Designing a minibinder for the helical surface of ribosomal protein uS7c

A site that mixes exposed methionines, leucines and tyrosines with lysines and glutamates poses an awkward problem: a binder has to cover the greasy side chains without burying charges that have no partner. Here the site was on small ribosomal subunit protein uS7c from Pleurastrum terricola, and the binder was a three-helix protein of 64 residues. None of these binders was made or assayed; all structures and binding effects are predictions.

Target sequence: MSRRRTPKKRVIAPDALYNSVLVHTIVNHLMKKGKKSLAYMMFYETLSEIKQKTEQDPLEVIQKAVNNVRPLVIVKSRRVSGSTRQVPLSVDYEIGVALAIRWILAACRKRVGKSMISKMTNEFLDASKNIGNAIRKKDEIAKMAQANRAYARF

Starting binder: MKKLSKEEIISELVKLFKGYIKVYKETDGDPDNEDLPYEADIVEFLMNANGISFEEFGKVYIEQ

In silico complex, binder last:
């Protein structure tokens, strides 16, 4: 059987974050000032550290972390009857993955006193266990959405 | 002079990158630290010249 088609659309299985798609997405969010090679280098060293610490496939750990942080709902500021309100919105899978990655990397940058590689290692490990700062961010957003459910259209 | 296979080229580039990352980590590496940009750019140039994707590179990086 011929192997591959491009993976850009199909019925997406829950475990079908293709390694290249996941890696490209994380590296794009990590990259600063167009330094793509540096971002890849940092990310692959992070994966190496995760493998050493857990003795698991590090891409599985990353995938689990992103899935754990991925929101199903967010809030956006909208005008409702002349006031500004936080309106709950449901989130597509791809948008949710991008938000999860953004929150994980923001959580990494807030960590103190260590290299970014070490910060990423620890935050991804924590997120894969459903703890850590990115998970707290997801939970805060979910709480806001619930508090404003009267404005939801889903 | 022998022509290296793609796999051999990837392996040599991975060794080079690991050397750069060791220095980077020893300086409490910041992605904005300009001490490393040219070395990473040189390896990226060589990957592109040899048709090597970052995914192929990364797989070897993790395994070595």
């Amino acid at each position: 059987m011929s192997r591959r088609r491009t993976p850009k659309k199909r019925v997406i299985a829950p475990d079908a974050l293709y390694n290249s798609v996941l890696v490209h997405t994380i590296v794009n969010h990590l990259m600063k000032k167009g330094k793509k090679s540096l971002a890849y280098m940092m990310f692959y060293e992070t994966l190496s550290e995760i493998k050493q610490k857990t003795e698991q496939d590090p891409l599985e750990v990353i995938q689990k972390a992103v899935n754990n942080v991925r929101p199903l709902v967010i809030v956006k500021s909208r005008r409702v009857s002349g006031s500004t309100r936080q309106v709950p919105l449901s989130v597509d899978y791809e948008i949710g993955v991008a938000l999860a990655i953004r929150w994980i990397l923001a959580a990494c940058r807030k960590r103190v006193g260590k290299s970014m590689i070490s910060k990423m290692t620890n935050e991804f490990l924590d997120a894969s266990k459903n703890i850590g700062n990115a998970i707290r961010k997801k939970d805060e957003i979910a709480k806001m959405a619930q508090a404003n459910r009267a404005y939801a259209r889903f | 002079m022998k022509k290296l296979s793609k796999e051999e080229i990837i392996s040599e580039l991975v060794k080079l990158f690991k050397g750069y990352i060791k220095v980077y980590k020893e300086t409490d590496g910041d992605p904005d630290n300009e001490d490393l940009p040219y070395e990473a750019d040189i390896v990226e140039f060589l990957m592109n010249a040899n048709g090597i994707s970052f995914e192929e590179f990364g797989k070897v990086y993790i395994e070595q």

Initially, the binder's first helix lay against target L38, M41, E45 and I117, its second touched target S37, and its third ran along target Y40, Y44 and L47. A script chose mutations and applied them to the parent sequence, meaning the best design so far. Mutated positions always belong to the binder.

1. The first design combined I21Y, D32E and E63D. I21 in helix 1 had rested on target M41, E45 and I117, loop residue D32 had met target K32, and E63 in helix 3 had grazed target K51. Predicted binding was reduced, and the parent sequence stayed. The model could not place this binder reliably. Tyrosine may have been too bulky at position 21, but its effect was not isolated.

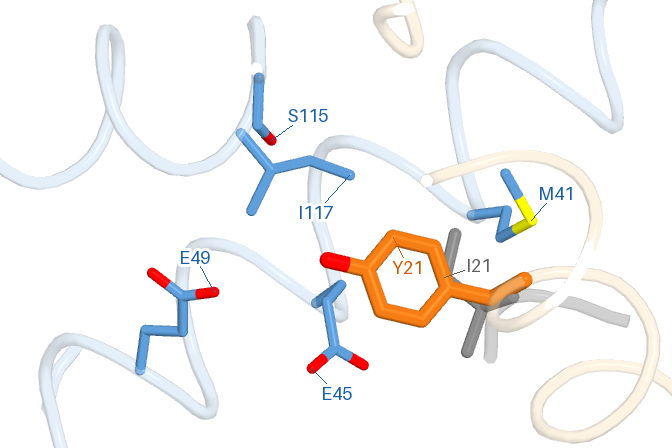
I21Y with target M41, E45, E49, S115 and I117, showing the old side chain in gray, the new one in orange and target residues in blue. Each close-up shows one of several predicted models, with close polar atoms joined by dashes; only those that persist from model to model count as bonds in the text.

2. P37A replaced a helix 2 proline that had no lasting contact with the target. The design came out far ahead in the prediction and became the parent sequence. A37 now touched target K35, and its helix gained further contacts: binder A40 with target L38, binder V43 with target M41, and a hydrogen bond from binder D41 to target S37. Binder I62 lost target Y44. Proline lacks the amide hydrogen used in helical hydrogen bonding, so alanine probably let helix 2 settle more favorably against the surface.

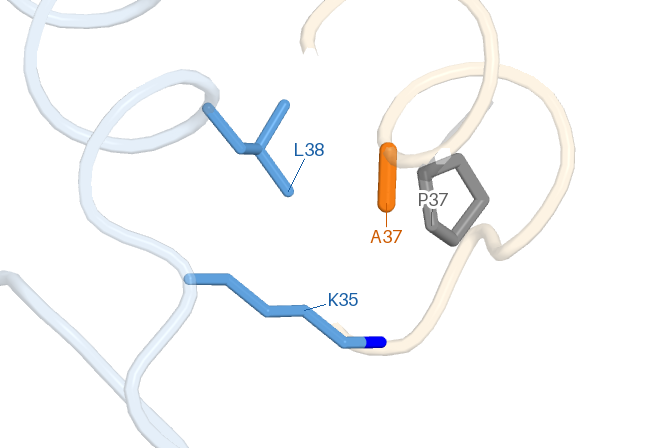
P37A beside target K35 and L38.

3. E26Q and E63P changed glutamates in helices 1 and 3 that had brushed target K114 and K51, respectively. The pair was inferior by the score and was dropped. Q26 held no steady contact, while P63 still grazed target K51. Binder P31 gained target M116, but binder Y61 and I62 lost target S48 and P58, respectively, suggesting that proline disturbed the end of helix 3.

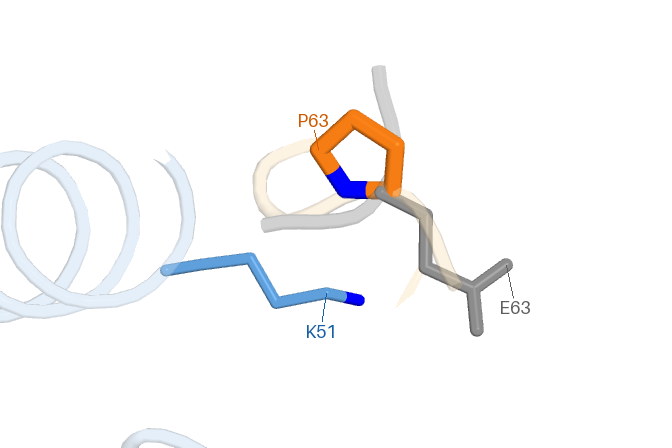
E63P beside target K51.

4. G29E altered a loop glycine that had lightly touched target K114 and S115, and N33E a helix 2 residue with no regular partner. Predicted binding was essentially unchanged, so neither was kept. E33 formed a salt bridge with target K32 and lay against target M42, whereas E29 only skimmed target G113. Binder P31 gained target S115, and binder I21 lost target I117. The two mutations may have offset each other.

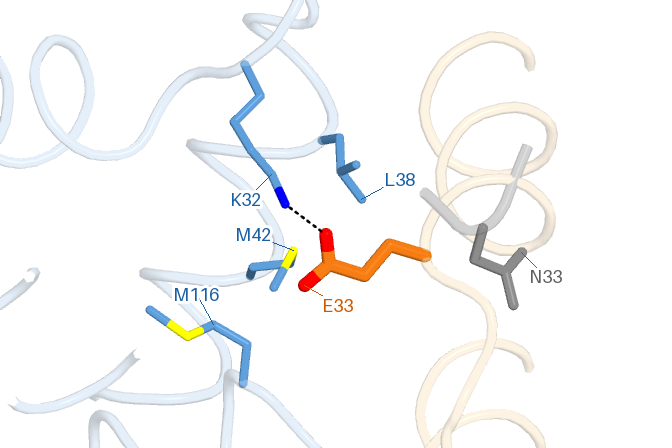
N33E with target K32, L38, M42 and M116.

5. E55I, G58L and I62Q all fell in helix 3. E55 and G58 had just reached target Y44, while I62 had nestled against target L47, K51 and P58. The set was predicted to be very harmful and was discarded. No dependable binding mode emerged. Glutamine may have suited the largely nonpolar patch poorly, or leucine may have crowded the space left by glycine.

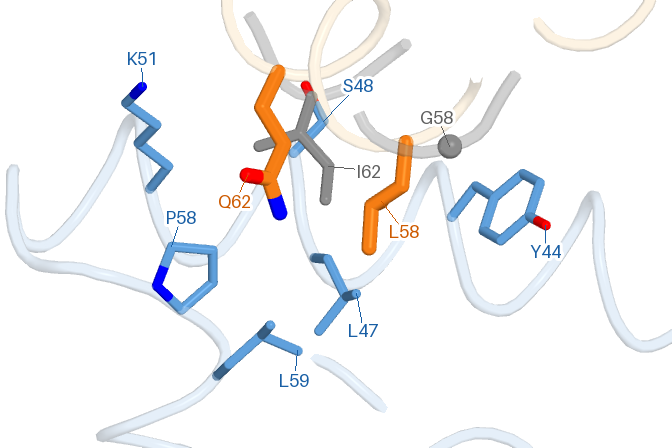
I62Q and G58L with target Y44, L47, S48, K51, P58 and L59.

6. Also in helix 3, E55R was paired with F57Y. E55 had grazed target Y44, and F57 had leaned on target M41 and Y44. This design came out far behind in the prediction and was rejected. Its placement was uncertain, so contacts could not explain the result. Reversing a charge near a lysine-rich target was one possible cause.

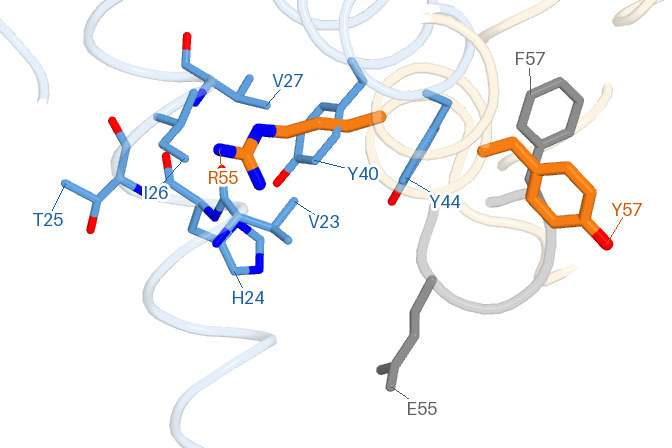
E55R and F57Y laid onto the earlier design's pose, with target V23, H24, T25, I26, V27, Y40 and Y44.

7. K25A shortened a helix 1 lysine that had formed salt bridges with target E45 and E49 and touched target I117. It was expected to reduce affinity and was not kept. The binder shifted, with A25 meeting target M42 and I117 and making a backbone-to-backbone hydrogen bond with target M116. Binder F17 gained target S37 and L38, while binder I21 traded target E45 and I117 for L38. These contacts apparently could not make up for the lost charge pairing.

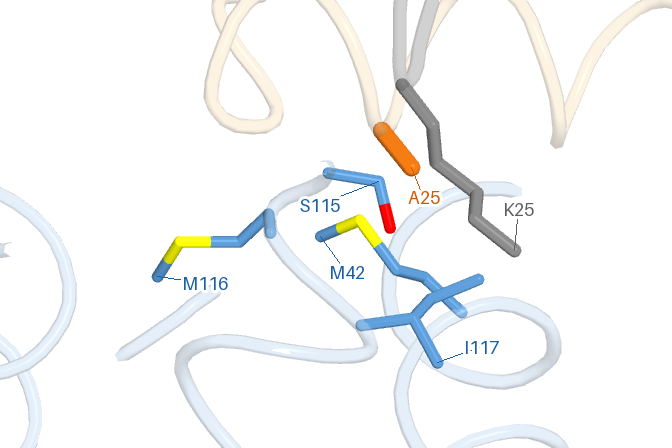
K25A, with the old binder laid onto the new pose, near target M42, S115, M116 and I117.

8. A37W and A40P replaced two helix 2 alanines, the first against target K35 and the second against target S37 and L38. The design was far inferior by the score, leaving the parent sequence in place. W37 reached target K35 and L38, but P40 kept only target S37, and binder L36 lost target L38. Proline may have strained the helix, although tryptophan's bulk could also have contributed.

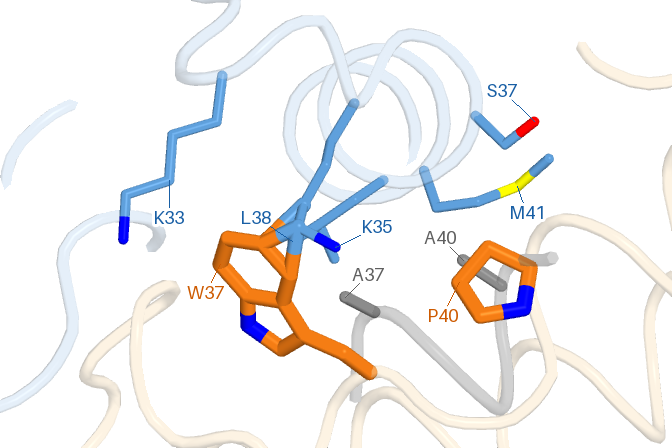
A40P and A37W with target K33, K35, S37, L38 and M41.

9. N33E and F57Y were next tried together. N33 had lacked a steady partner, and F57 had rested on target M41 and Y44. Predicted binding was improved, and this became the parent sequence. In a shifted pose, E33 paired with target K32 and touched target L38 and M42, while Y57 retained the phenylalanine's partners. Binder I62 gained a backbone hydrogen bond to target K51, although binder I21, L36 and A37 lost target I117, L38 and K35, respectively. The salt bridge plausibly helped, but neither mutation was tested alone. The result also made E55R the likelier problem in design 6.

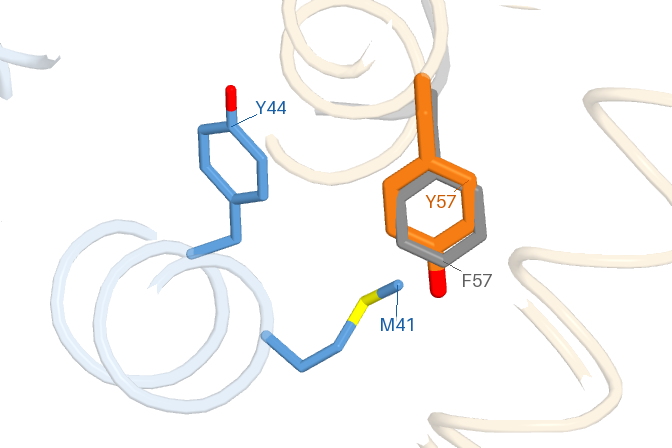
F57Y with target M41 and Y44.

10. G29E was tried alone, at a loop position that now had no steady target contact. It was predicted to be harmful and was dropped. E29 found no partner either, even though binder P31 gained target S115 and binder E34 formed salt bridges with target K33 and K35. Glycine allows backbone angles that other residues disfavor, and this loop may have needed them.

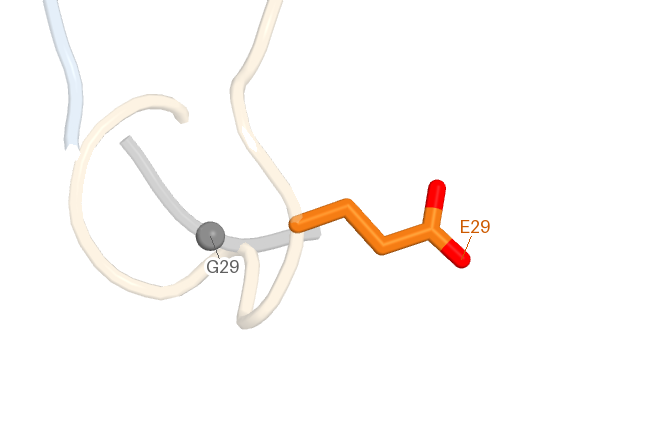
G29E, with the old binder laid onto the new pose and no target residue close enough to draw.

11. S53T added a methyl group in the loop before helix 3, where serine had not engaged the target. The design came out behind in the prediction, so serine stayed. T53 was likewise unengaged, while binder A40 and D41 regained contact with target S37. The contacts did not explain the decline.

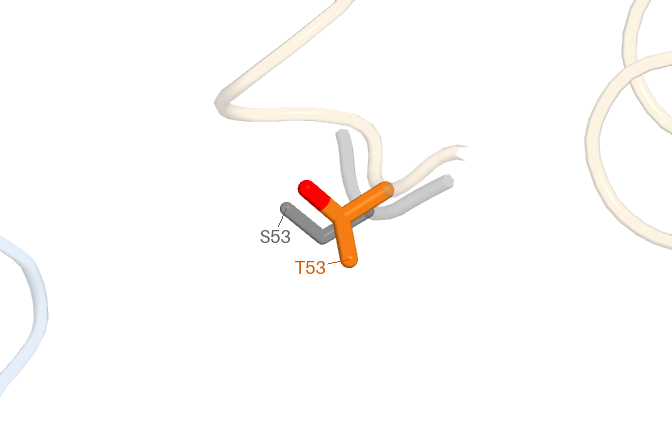
S53T, with no target residue near enough to show.

12. K2D, D28M and F54Y came together. K2 near the N-terminus and D28 in helix 1 had no stable partners; F54 in helix 3 had lain against target K36, S37 and Y40, with a backbone hydrogen bond to target Y44. The combination was expected to enhance affinity and became the parent sequence. Y54 kept those contacts except target S37, and D2 and M28 remained off the interface. Binder A40 gained target S37 and M41, and binder D41 replaced binder E44 as hydrogen-bond partner to target S37. A subtle reseating of helix 2 may have helped, but no single mutation could be credited.

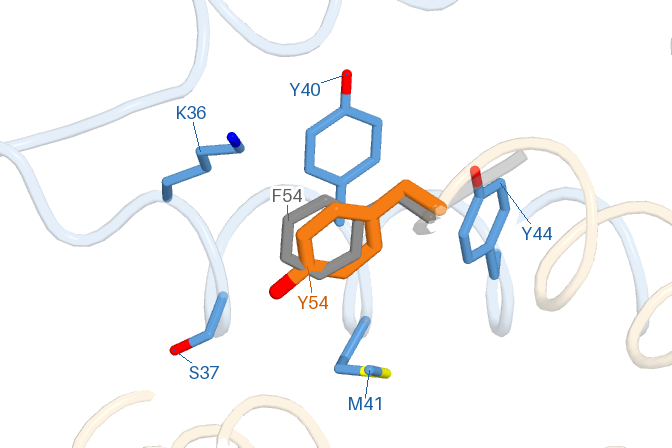
F54Y with target K36, S37, Y40, M41 and Y44.

13. T27L changed a helix 1 threonine with no persistent target contact. It was predicted to be harmless but offered no gain, and was not adopted. Leucine also found no partner, which probably explained the indifference.

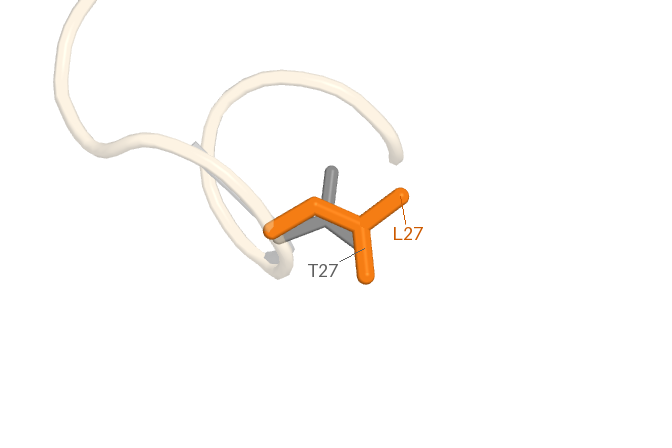
T27L, with no target residue within drawing distance.

14. K59I and I62V altered helix 3. K59 had no steady partner, whereas I62 had fitted against target L47, P58 and L59 and made a backbone hydrogen bond to target K51. Predicted binding was sharply reduced, and the pair was discarded. No reliable complex was obtained. Valine may have filled the patch less fully, while replacing lysine with a hydrophobic residue may have unsettled the binder itself.

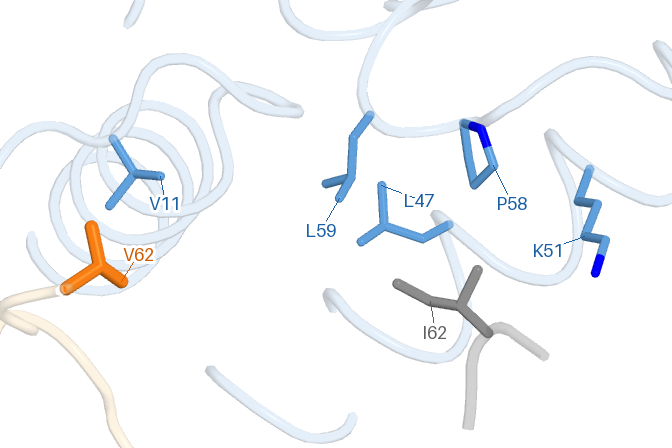
I62V laid onto the earlier design's pose, with target V11, L47, K51, P58 and L59.

15. M28S, N50Y and E63A placed a mutation in each helix. Of the old residues, only E63 had touched the target, lightly, at K51. The design was about level by the score, and the parent sequence stayed. A63 made a backbone hydrogen bond to target K51, while S28 and Y50 had no regular contacts. These peripheral positions seemed tolerant.

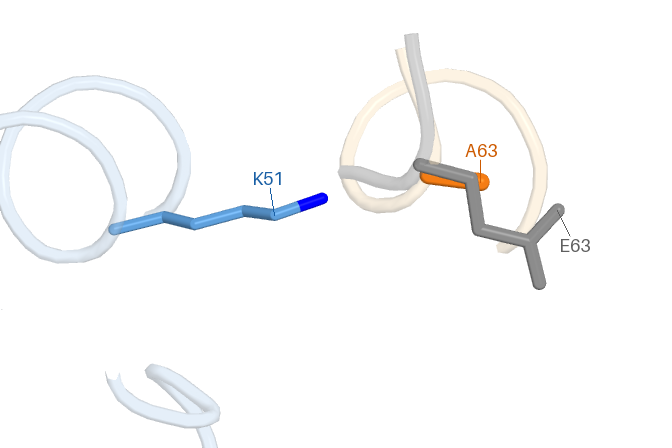
E63A beside target K51.

16. G29E was applied to the updated parent sequence, whose glycine still lacked a target partner. It came out behind in the prediction and was rejected. E29 remained unengaged. Binder K25 gained a salt bridge to target E45 and binder E33 reached target M116, but binder I62 lost target L59. A cost within the loop again seemed plausible.

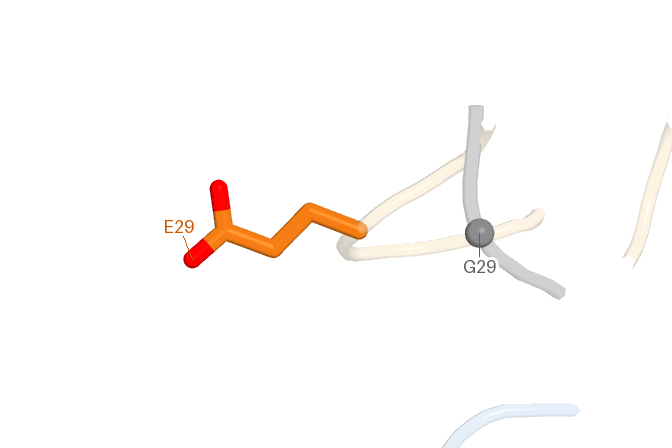
G29E, with the old binder superposed on the new pose and no target residue close enough to appear.

17. L36I and A40K changed helix 2. L36 had skimmed target L38, M42 and I117, and A40 had sat against target S37, L38 and M41. The pair was expected to reduce affinity greatly and was dropped. The model found no convincing placement. Lysine probably fitted poorly in a close, largely nonpolar space, though β-branched isoleucine could also have weakened the helix.

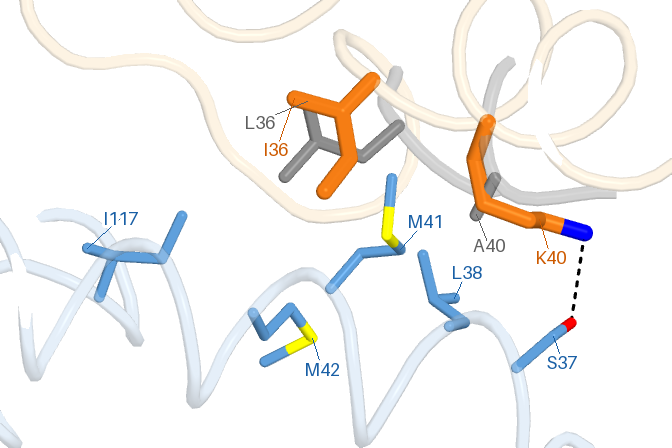
A40K and L36I with target S37, L38, M41, M42 and I117.

18. E26N and G29E, at positions without steady contacts, accompanied I62V, where isoleucine had covered target L47, P58 and L59. The design was inferior by the score and was not kept. V62 retained target L47, P58 and the backbone hydrogen bond to target K51, but no longer reached target L59. Binder K25 gained a salt bridge to target E45. The shorter side chain may have cost something, but G29E alone could have accounted for the decline.

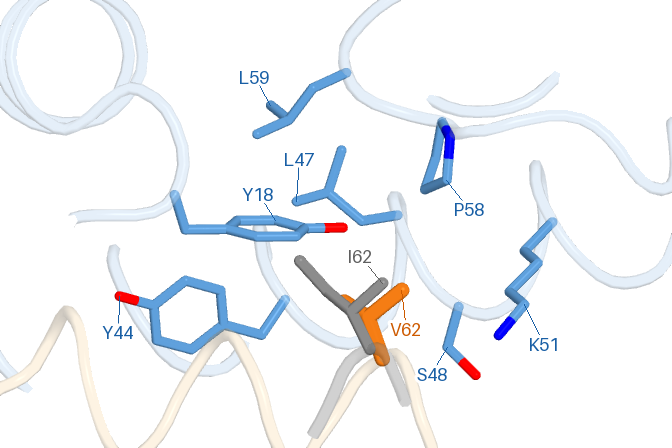
I62V with target Y18, Y44, L47, S48, K51, P58 and L59.

19. G29E and S53T combined mutations at two loop positions that had not engaged the target. Predicted binding was reduced, and the parent sequence stood. Neither new residue found a partner, and contacts elsewhere changed as in design 16. The cost may have lain in loop geometry, which these contacts could not confirm.

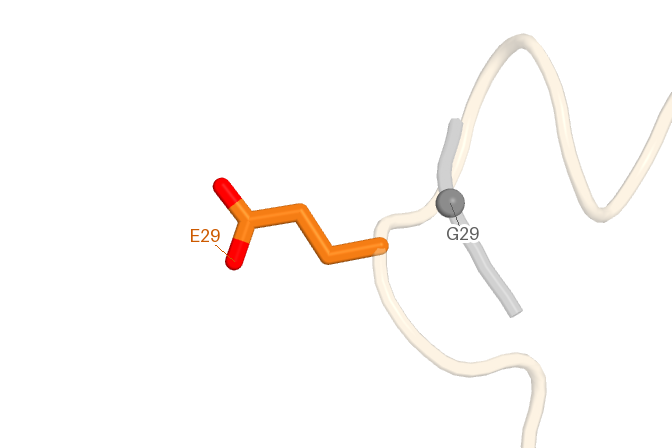
G29E, with no target residue close enough to include.

The best overall was design 12, which carried K2D, D28M, N33E, P37A, F54Y and F57Y. It came out far ahead of the start in the prediction, with a confidently modelled interface.

Final binder: MDKLSKEEIISELVKLFKGYIKVYKETMGDPDEEDLAYEADIVEFLMNANGISYEEYGKVYIEQ

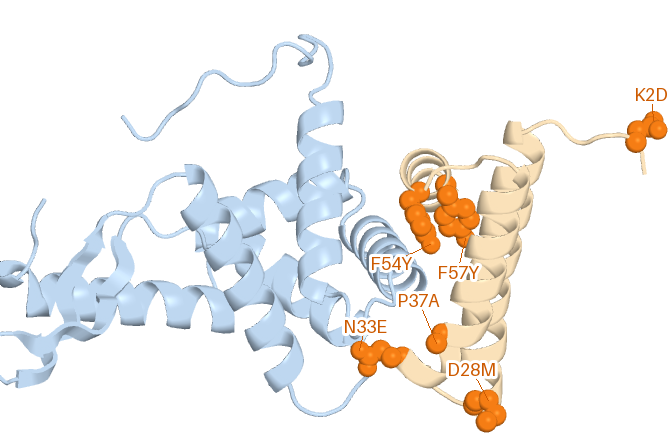
The whole final complex, with the target in pale blue, the binder in pale orange and side chains that differ from the start as orange spheres.

For this target, the predictions favored a nonpolar center flanked by complementary charges. Binder F17, A40, V43 and Y57 gathered around target M41. Helix 2 did best with small alanines at 37 and 40, and with D41 hydrogen-bonding to target S37; replacing proline 37 was the one large gain traced to a single mutation. Helix 3 laid aromatic side chains at 54, 57 and 61 along target Y40 and Y44, and the aliphatic I62 on target L47, P58 and L59. At the edges, the favored charges were positive at binder 25, facing target E49, and negative at binder 33, facing target K32.

The predictions also favored keeping binder G29 and S53, although neither held the target in the final design. They disfavored removing lysine 25 and, on the weaker evidence of combined mutations, introducing proline at 40 or 63, bulky residues at 21, 37 or 58, lysine at 40, arginine at 55, isoleucine at 59, or a smaller or polar side chain at 62.